The target was DNA polymerase subunit beta from Nitrososphaerota.

Target sequence: MARKTFIDLLIEGAEERSRFFRDFIKYAEKVKEIVKQRDPDARVMLFGSAVKGELRPDSDIDLLIITDIAEELDERIGLRMEVMKILGEGSPFEIHIVTAEEYEGWYRRFIDRFLEL

Starting binder sequence: MSAIARLLLALFRKNSKYAYRRYKRQNGDDDDDDDDDAELLTPEQFPQLFRQVSPRFEALFFRAQ

Here is the predicted structure of the unmutated complex.
């Protein structure tokens, strides 16, 4: 097990982040696959800076998961944990897991552009 | 200050927090003390470190022309 210097970890983190920004649709589609295994009727959408072409190096990539599994807290937490495991701790993704009711009551009016996967 | 320099500083701050957490875990330190220590890893306090990594950061996010 080789120890990495702090500089090595800084560069690795930036390389990971760069790959997410370059390939964010691919990562979002992997998340969709996992989500659909739990709820085939779930909807998965990218929104925010990524869809508008306004990503900066310090930006987040907003991913919205609309599923009524999230009505149950234990299911919402479990789904979030599984998604975060796929993406990894250093991911720039910001994951929003909501029910259809929460989507209609909150998120829909603030999302001007999106890419539904 | 240039727009690129500002973005590189922001990237450094965000990336140093993540790298610091990984570095502590790699060395077997306590693994639940994450917010205050990471605040000490700023470009102002470690200018040589920032200078050393910023060309790579620039290449990764702004592409060599």
């Amino acid at each position: 097990m080789a120890r990495k210097t702090f500089i090595d970890l800084l560069i690795e983190g930036a390389e990971e982040r760069s790959r997410f920004f370059r390939d964010f649709i691919k990562y979002a589609e992997k998340v969709k696959e996992i989500v659909k295994q739990r709820d085939p009727d779930a909807r998965v959408m990218l929104f925010g800076s990524a869809v508008k072409g306004e990503l900066r190096p310090d930006s987040d990539i907003d991913l919205l998961i609309i599923t009524d599994i999230a009505e149950e807290l234990d299911e919402r937490i479990g789904l979030r944990m599984e998604v975060m495991k796929i993406l990894g701790e250093g991911s720039p993704f910001e994951i929003h897991i909501v029910t259809a009711e929460e989507y209609e009551g909150w998120y829909r009016r603030f999302i001007d552009r999106f890419l539904e996967l | 200050m240039s727009a690129i320099a500002r973005l590189l500083l922001a990237l450094f701050r965000k990336n140093s927090k993540y790298a610091y957490r990984r570095y502590k875990r790699q060395n077997g330190d306590d693994d639940d003390d994450d917010d205050d220590d990471a605040e000490l890893l700023t470009p102002e306090q470690f200018p040589q470190l920032f200078r050393q990594v910023s060309p790579r950061f620039e290449a990764l996010f702004f592409r060599a022309q």

All structures were computed, and every reported effect reflects a prediction about the interface rather than a measurement.

## Step 1: Positions 27 and 61

The edits p.Asn27Thr + p.Phe61Val altered the binder's first and second helices, respectively. The starting design had no reliable placement on the target, so neither original residue had assignable contacts. The variant ranked lower and was dropped. Its placement was also uncertain, leaving no structural explanation.

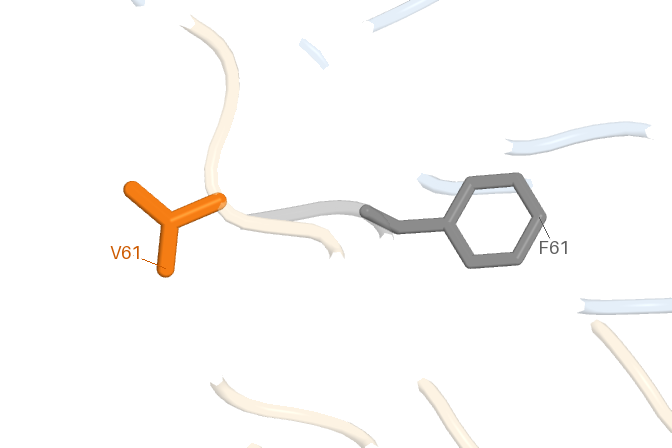
The p.Phe61Val site, with the old binder overlaid on the new pose and no target residue in range; close-ups show old side chains in gray, new ones in orange and target residues in blue. These views use one predicted model apiece and draw its polar contacts as dashes; some don't hold up in repeat predictions, and the text doesn't count them.

## Step 2: Positions 19, 26 and 27

Three first-helix residues without known partners were replaced in p.Ala19Pro + p.Gln26Arg + p.Asn27Phe. The result was a poorer predicted binder, again without a defined binding mode. Proline may have disrupted the helix, although its effect was not isolated.

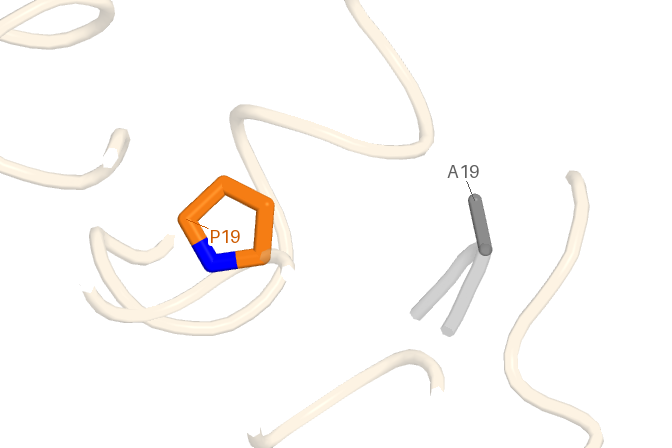
The p.Ala19Pro site, with the old binder overlaid on the new pose and no target residue nearby.

## Step 3: Position 49

In p.Leu49Ser, a second-helix leucine with no established contacts became small and polar. This came out behind in the prediction. The complex remained unresolved, so any cost of losing hydrophobic surface was conjectural.

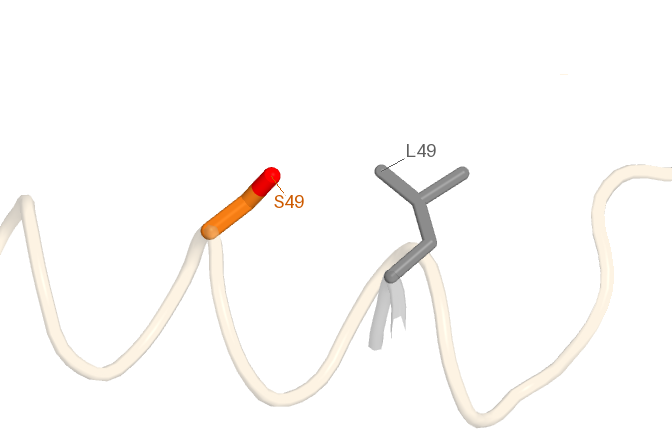
The p.Leu49Ser site, with the old binder overlaid on the new pose and no target residue nearby.

## Step 4: Position 61

The edit p.Phe61Trp enlarged an aromatic residue whose partners were unknown. It was predicted to destabilize the complex, and no dependable contacts emerged to explain why.

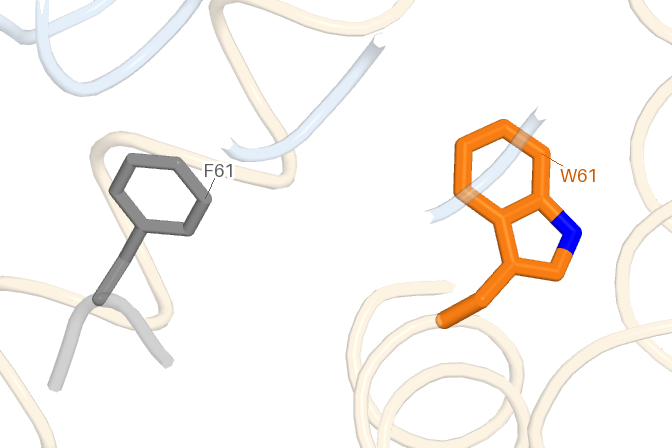
The p.Phe61Trp site, with the old binder overlaid on the new pose and no target residue nearby.

## Step 5: Positions 10 and 20

The pair p.Ala10Leu + p.Tyr20Phe made two first-helix positions, neither with assigned contacts, more hydrophobic. The variant ranked lower. The added nonpolar character did not settle the binder on the target.

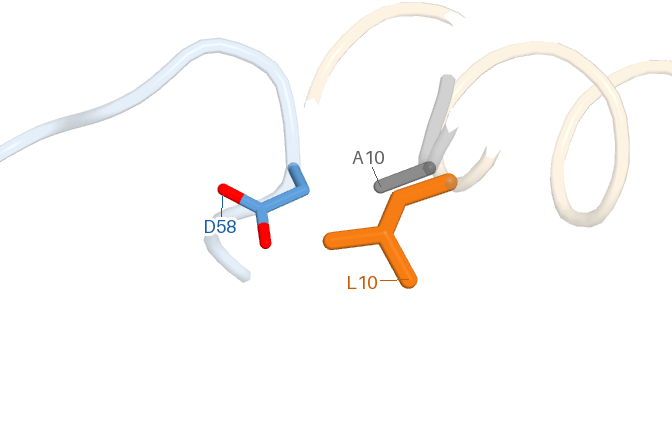
The p.Ala10Leu site with target Asp58.

## Step 6: Positions 19, 23 and 60

Both helices were altered by p.Ala19Gly + p.Tyr23His + p.Leu60Tyr, at residues with no defined partners. Predicted binding was worse, and the placement stayed uncertain. Glycine's low helix propensity was one possible contributor.

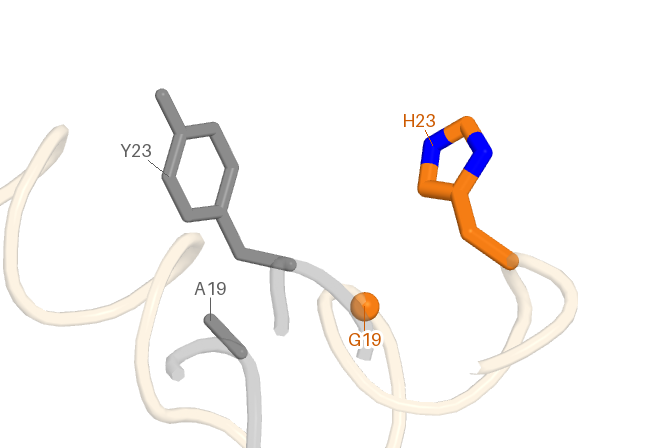
The p.Tyr23His and p.Ala19Gly sites, with the old binder overlaid on the new pose and no target residue nearby.

## Step 7: Positions 15, 20 and 22

The edits p.Asn15Tyr + p.Tyr20Leu + p.Arg22Asn replaced first-helix residues that lacked reliable contacts. The variant came out behind in the prediction, with no interpretable interface. The starting sequence remained the working design.

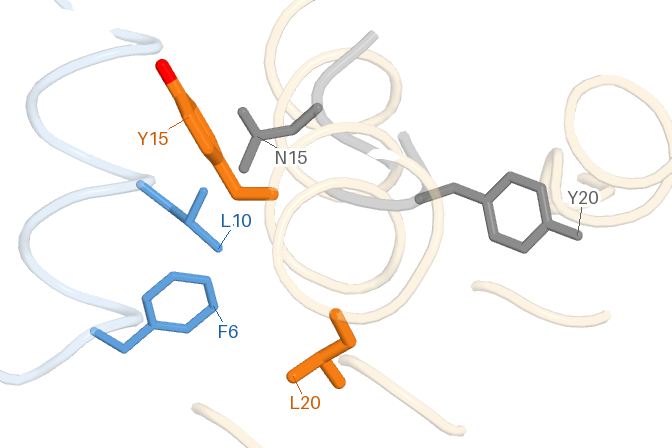
The p.Asn15Tyr and p.Tyr20Leu sites with target Phe6 and Leu10, the old binder overlaid on the new pose.

## Step 8: Positions 15 and 52

In p.Asn15Leu + p.Gln52Arg, one amide residue without known partners was exchanged in each helix. The variant was predicted to bind far better and became the working design.

A defined interface appeared along the target helix spanning Phe6 to Phe21. Binder Leu15 lay against target Gly13 and Ala14, and binder Arg52 against target Ile7. Glycine and alanine leave a shallow patch on a helix, which leucine could plausibly cover without burying polar groups. The two edits' contributions were not separable here.

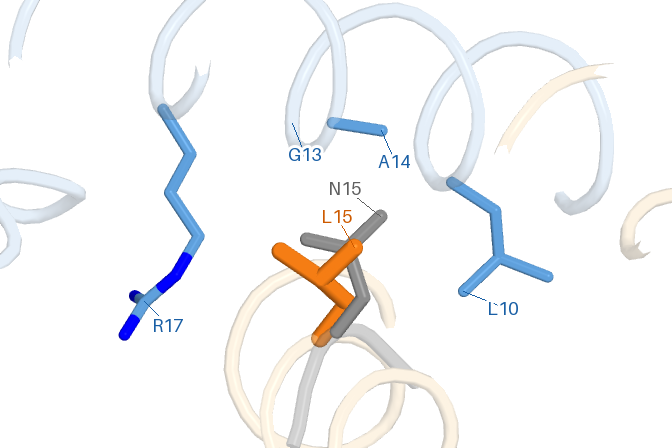
The p.Asn15Leu site with target Leu10, Gly13, Ala14 and Arg17.

## Step 9: Positions 18 and 60

The next edits were p.Tyr18Gln + p.Leu60Ile. Binder Tyr18 had contacted target Gly13, Glu89 and Gly90 and hydrogen-bonded to Glu16, while binder Leu60 had met target Ala14, Glu15 and Ser18. The ranking was essentially unchanged, and neither edit was kept.

Gln18 only grazed the tyrosine's partners, and Ile60 retained target Ala14 and Glu15. Binder Arg22 traded its salt bridge to target Glu12 for bridges to Glu16 and Glu89, perhaps compensating.

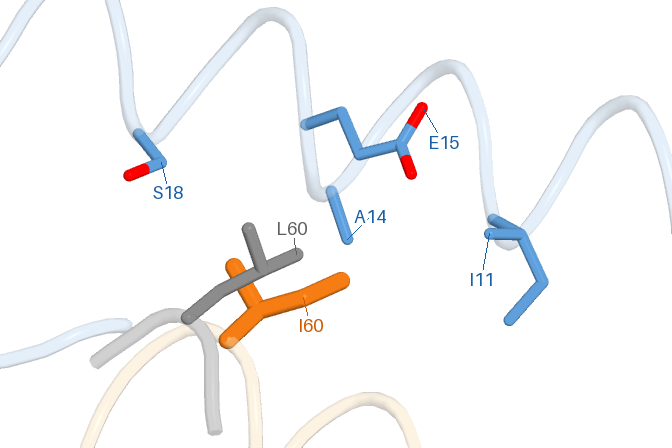
The p.Leu60Ile site with target Ile11, Ala14, Glu15 and Ser18.

## Step 10: Positions 22, 25 and 49

Three side chains were shortened in p.Arg22Lys + p.Arg25Ala + p.Leu49Ala. Binder Arg22 had touched target Leu9 and paired with Glu12, close to the like-charged Lys4. Binder Arg25 had paired with target Glu89, and binder Leu49 had covered target Phe6, Ile7 and Leu10. The variant came out about level in the prediction and was not adopted.

Lys22 kept only the target Leu9 contact, Ala25 had no stable partner, and Ala49 made only glancing contacts. Binder Phe46 and Val53 reached target Phe6 and Ile7, respectively, which, with relief of the repulsion, may have offset the losses.

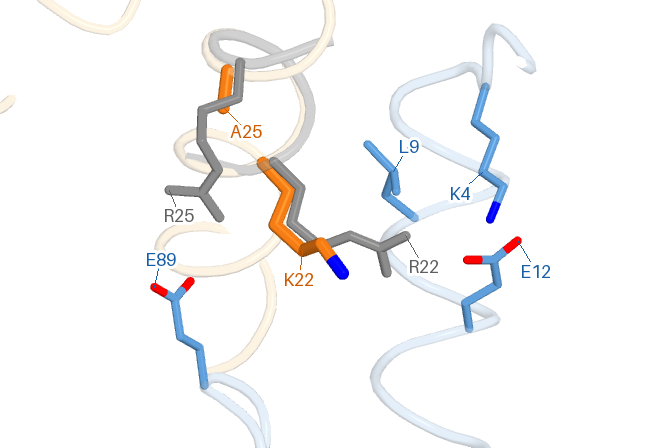
The p.Arg22Lys and p.Arg25Ala sites with target Lys4, Leu9, Glu12 and Glu89.

## Step 11: Position 56

The edit p.Arg56Leu replaced a second-helix arginine that had rested on target Ile11 and formed a salt bridge with Glu15. It was predicted to destabilize the complex severely and was discarded.

Leucine preserved the Ile11 contact but could not pair with Glu15. Binder Lys14 also lost its bridge to target Asp60, and binder Leu7 its contact with target Pro57. Arginine's charged tip therefore probably helped to position the whole binder.

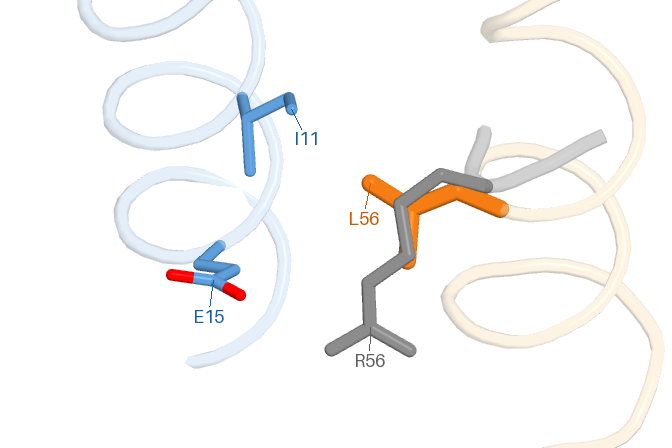
The p.Arg56Leu site with target Ile11 and Glu15.

## Step 12: Position 15

In p.Leu15Gly, the binder side chain covering target Gly13 and Ala14 was removed. This yielded a far poorer predicted binder, which no longer had a reliable placement. The single edit supported leucine as an anchor, although glycine may also have weakened the helix.

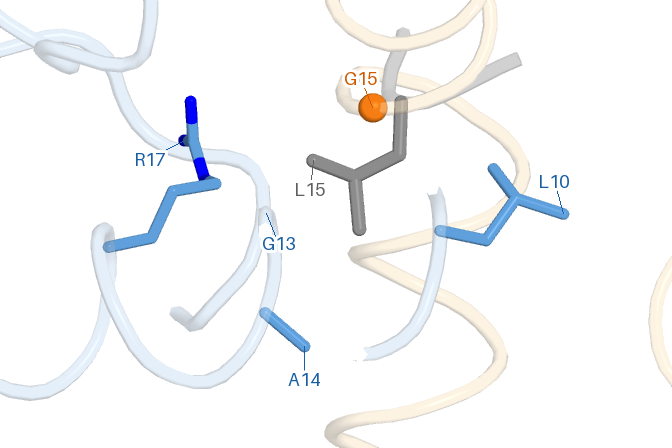
The p.Leu15Gly site with target Leu10, Gly13, Ala14 and Arg17.

## Step 13: Positions 21, 26 and 57

The edits p.Arg21Lys + p.Gln26Asn + p.Phe57Leu each preserved side-chain class. Binder Arg21 had paired with target Glu89. Binder Gln26 had contacted target Arg3 and Lys4, hydrogen-bonding to the latter's backbone, and binder Phe57 had lain over target Leu10 and Ala14. The variant ranked far lower and was set aside.

Lys21 had no consistent partner, Asn26 lost the hydrogen bond, and Leu57 only brushed target Leu10 and Ala14. Reduced reach was a plausible common cause, but no single edit could be blamed.

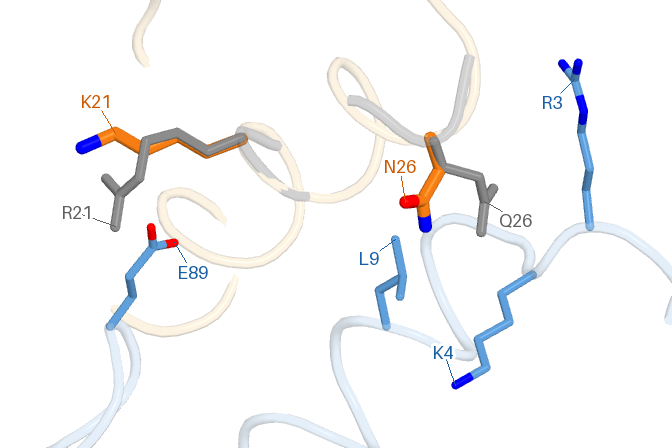
The p.Gln26Asn and p.Arg21Lys sites with target Arg3, Lys4, Leu9 and Glu89.

## Step 14: Positions 7, 18 and 20

The set p.Leu7Met + p.Tyr18Lys + p.Tyr20Leu fell within the first helix. Binder Leu7 had touched target Arg56 and Pro57, Tyr18 had engaged target Gly13, Glu16, Glu89 and Gly90, and Tyr20 had skimmed target Phe6. Predicted binding was about the same, so the working design stood.

Met7 kept both partners, and Leu20 met target Phe6 more fully. Lys18 hydrogen-bonded to the backbone of target Glu89 but approached the positive Arg17. Gains and losses may have cancelled.

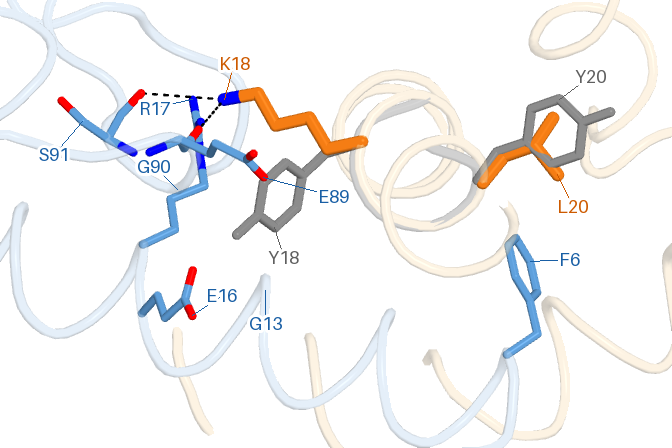
The p.Tyr18Lys and p.Tyr20Leu sites with target Phe6, Gly13, Glu16, Arg17, Glu89, Gly90 and Ser91.

## Step 15: Position 27

The edit p.Asn27Tyr replaced a first-helix residue that had hydrogen-bonded to target Arg3. The variant was predicted to bind better and became the working design.

Tyrosine lay against Arg3, probably offering the long arginine side chain a broader surface than an exposed hydrogen bond had. The phenylalanine in step 2 was not a comparable test, having come with other edits in an unplaced binder.

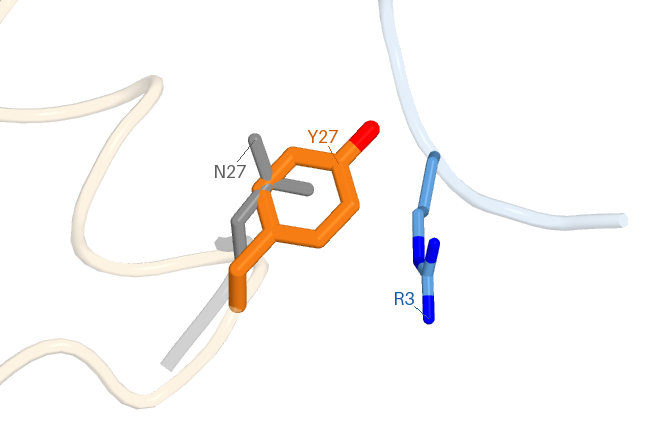
The p.Asn27Tyr site with target Arg3.

## Step 16: Positions 14 and 56

Two positive charges were removed by p.Lys14Tyr + p.Arg56Val. Binder Lys14 had paired with target Asp60 despite lying near Arg17, and binder Arg56 had engaged target Ile11 and Glu15. The variant came out far behind in the prediction and was rejected.

The binding mode became uncertain. Given step 11, losing Arg56 might have sufficed, so the role of Lys14 remained open.

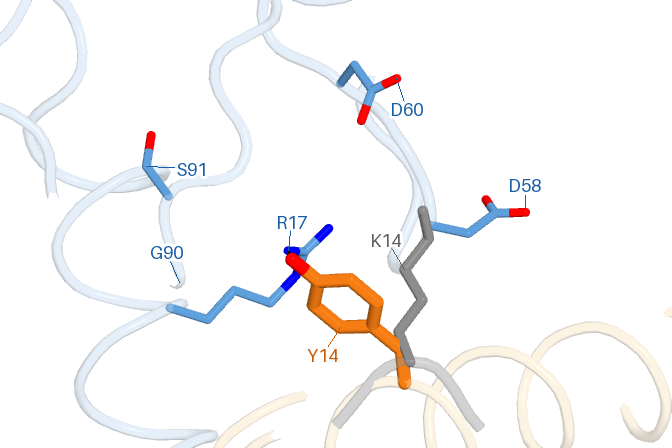
The p.Lys14Tyr site with target Arg17, Asp58, Asp60, Gly90 and Ser91.

## Step 17: Positions 3, 16 and 60

The edits were p.Ala3Arg + p.Ser16Leu + p.Leu60Ile. Binder Ala3 had lacked a steady partner, Ser16 had grazed target Phe6 and Leu10, and Leu60 had met target Ala14, Glu15 and Ser18. This was a better predicted binder, and all three edits entered the working design.

Binder Arg3 remained unengaged, and Ile60 kept target Ala14 and Glu15. Binder Leu16 and Tyr20 now rested on target Phe6, while binder Val53 and Phe57 gained target Ile7 and Ile11, respectively. Binder Arg21 lost its bridge to target Glu89. Fuller hydrophobic coverage was a likely explanation, though no edit was tested alone.

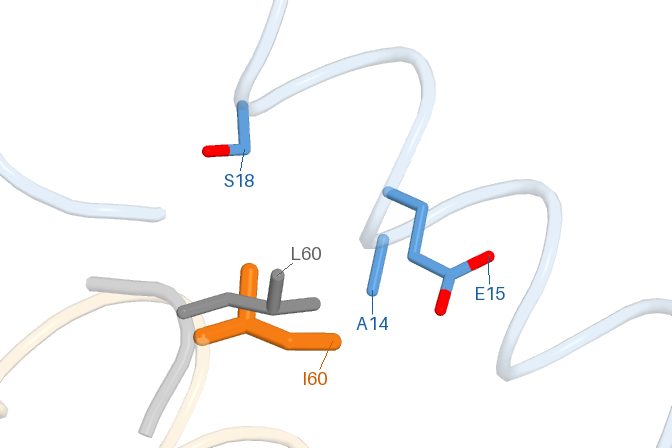
The p.Leu60Ile site with target Ala14, Glu15 and Ser18.

## Step 18: Position 11

In p.Leu11Ala, a first-helix residue touching the target loop at Pro57 was trimmed. The variant ranked about the same and was not retained.

Alanine still reached Pro57, suggesting that bulk was unnecessary. Binder Leu7 also regained that proline, and binder Lys14 hydrogen-bonded to the backbone of target Asp58, while binder Arg52 lost target Ile7.

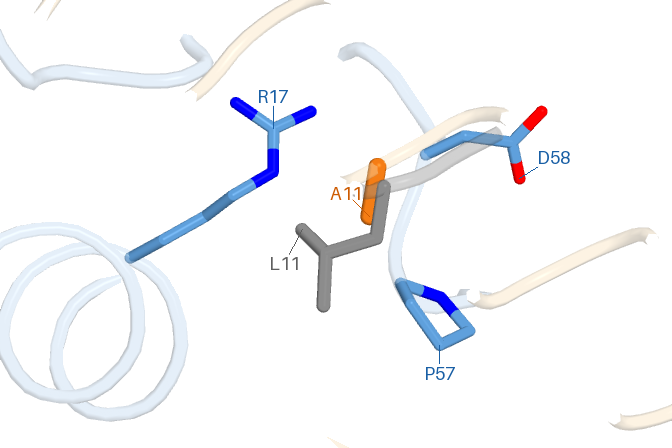
The p.Leu11Ala site with target Arg17, Pro57 and Asp58.

## Final design and target preferences

The best design, from step 17, carried p.Ala3Arg + p.Asn15Leu + p.Ser16Leu + p.Asn27Tyr + p.Gln52Arg + p.Leu60Ile. It ranked far higher than the start and had a confidently predicted interface.

Final binder sequence: MSRIARLLLALFRKLLKYAYRRYKRQYGDDDDDDDDDAELLTPEQFPQLFRRVSPRFEAIFFRAQ

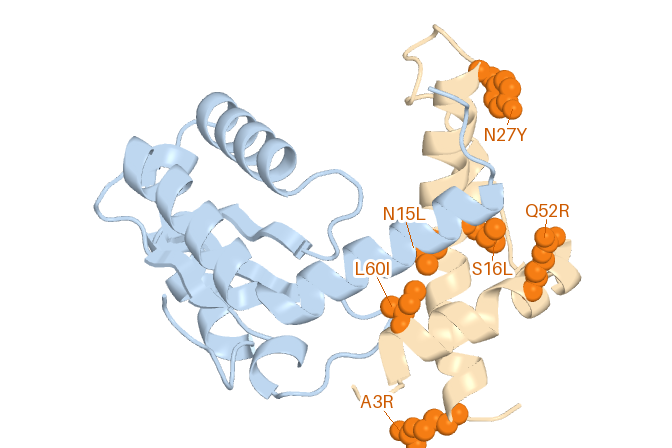
The final complex, with the target in pale blue, the binder in pale orange and side chains differing from the start as orange spheres.

The predictions favored nonpolar coverage of the target helix at Phe6, Ile7, Leu10, Ile11, Gly13 and Ala14. Leucine at binder position 15 had the clearest support, with Leu16, Tyr20, Val53 and Phe57 covering neighboring surface. They also favored a long, positive side chain at binder position 56, spanning target Ile11 and Glu15, and tyrosine at position 27 against target Arg3. Binder Lys14, paired with target Asp60, appeared worth preserving on weaker evidence.

Binder position 11 tolerated alanine, and positions 7, 18, 22, 25 and 49 accepted substitutions in combination. The predictions argued against stripping the side chain from position 15, placing an uncharged aliphatic residue at 56, or shortening Arg21, Gln26 and Phe57 together.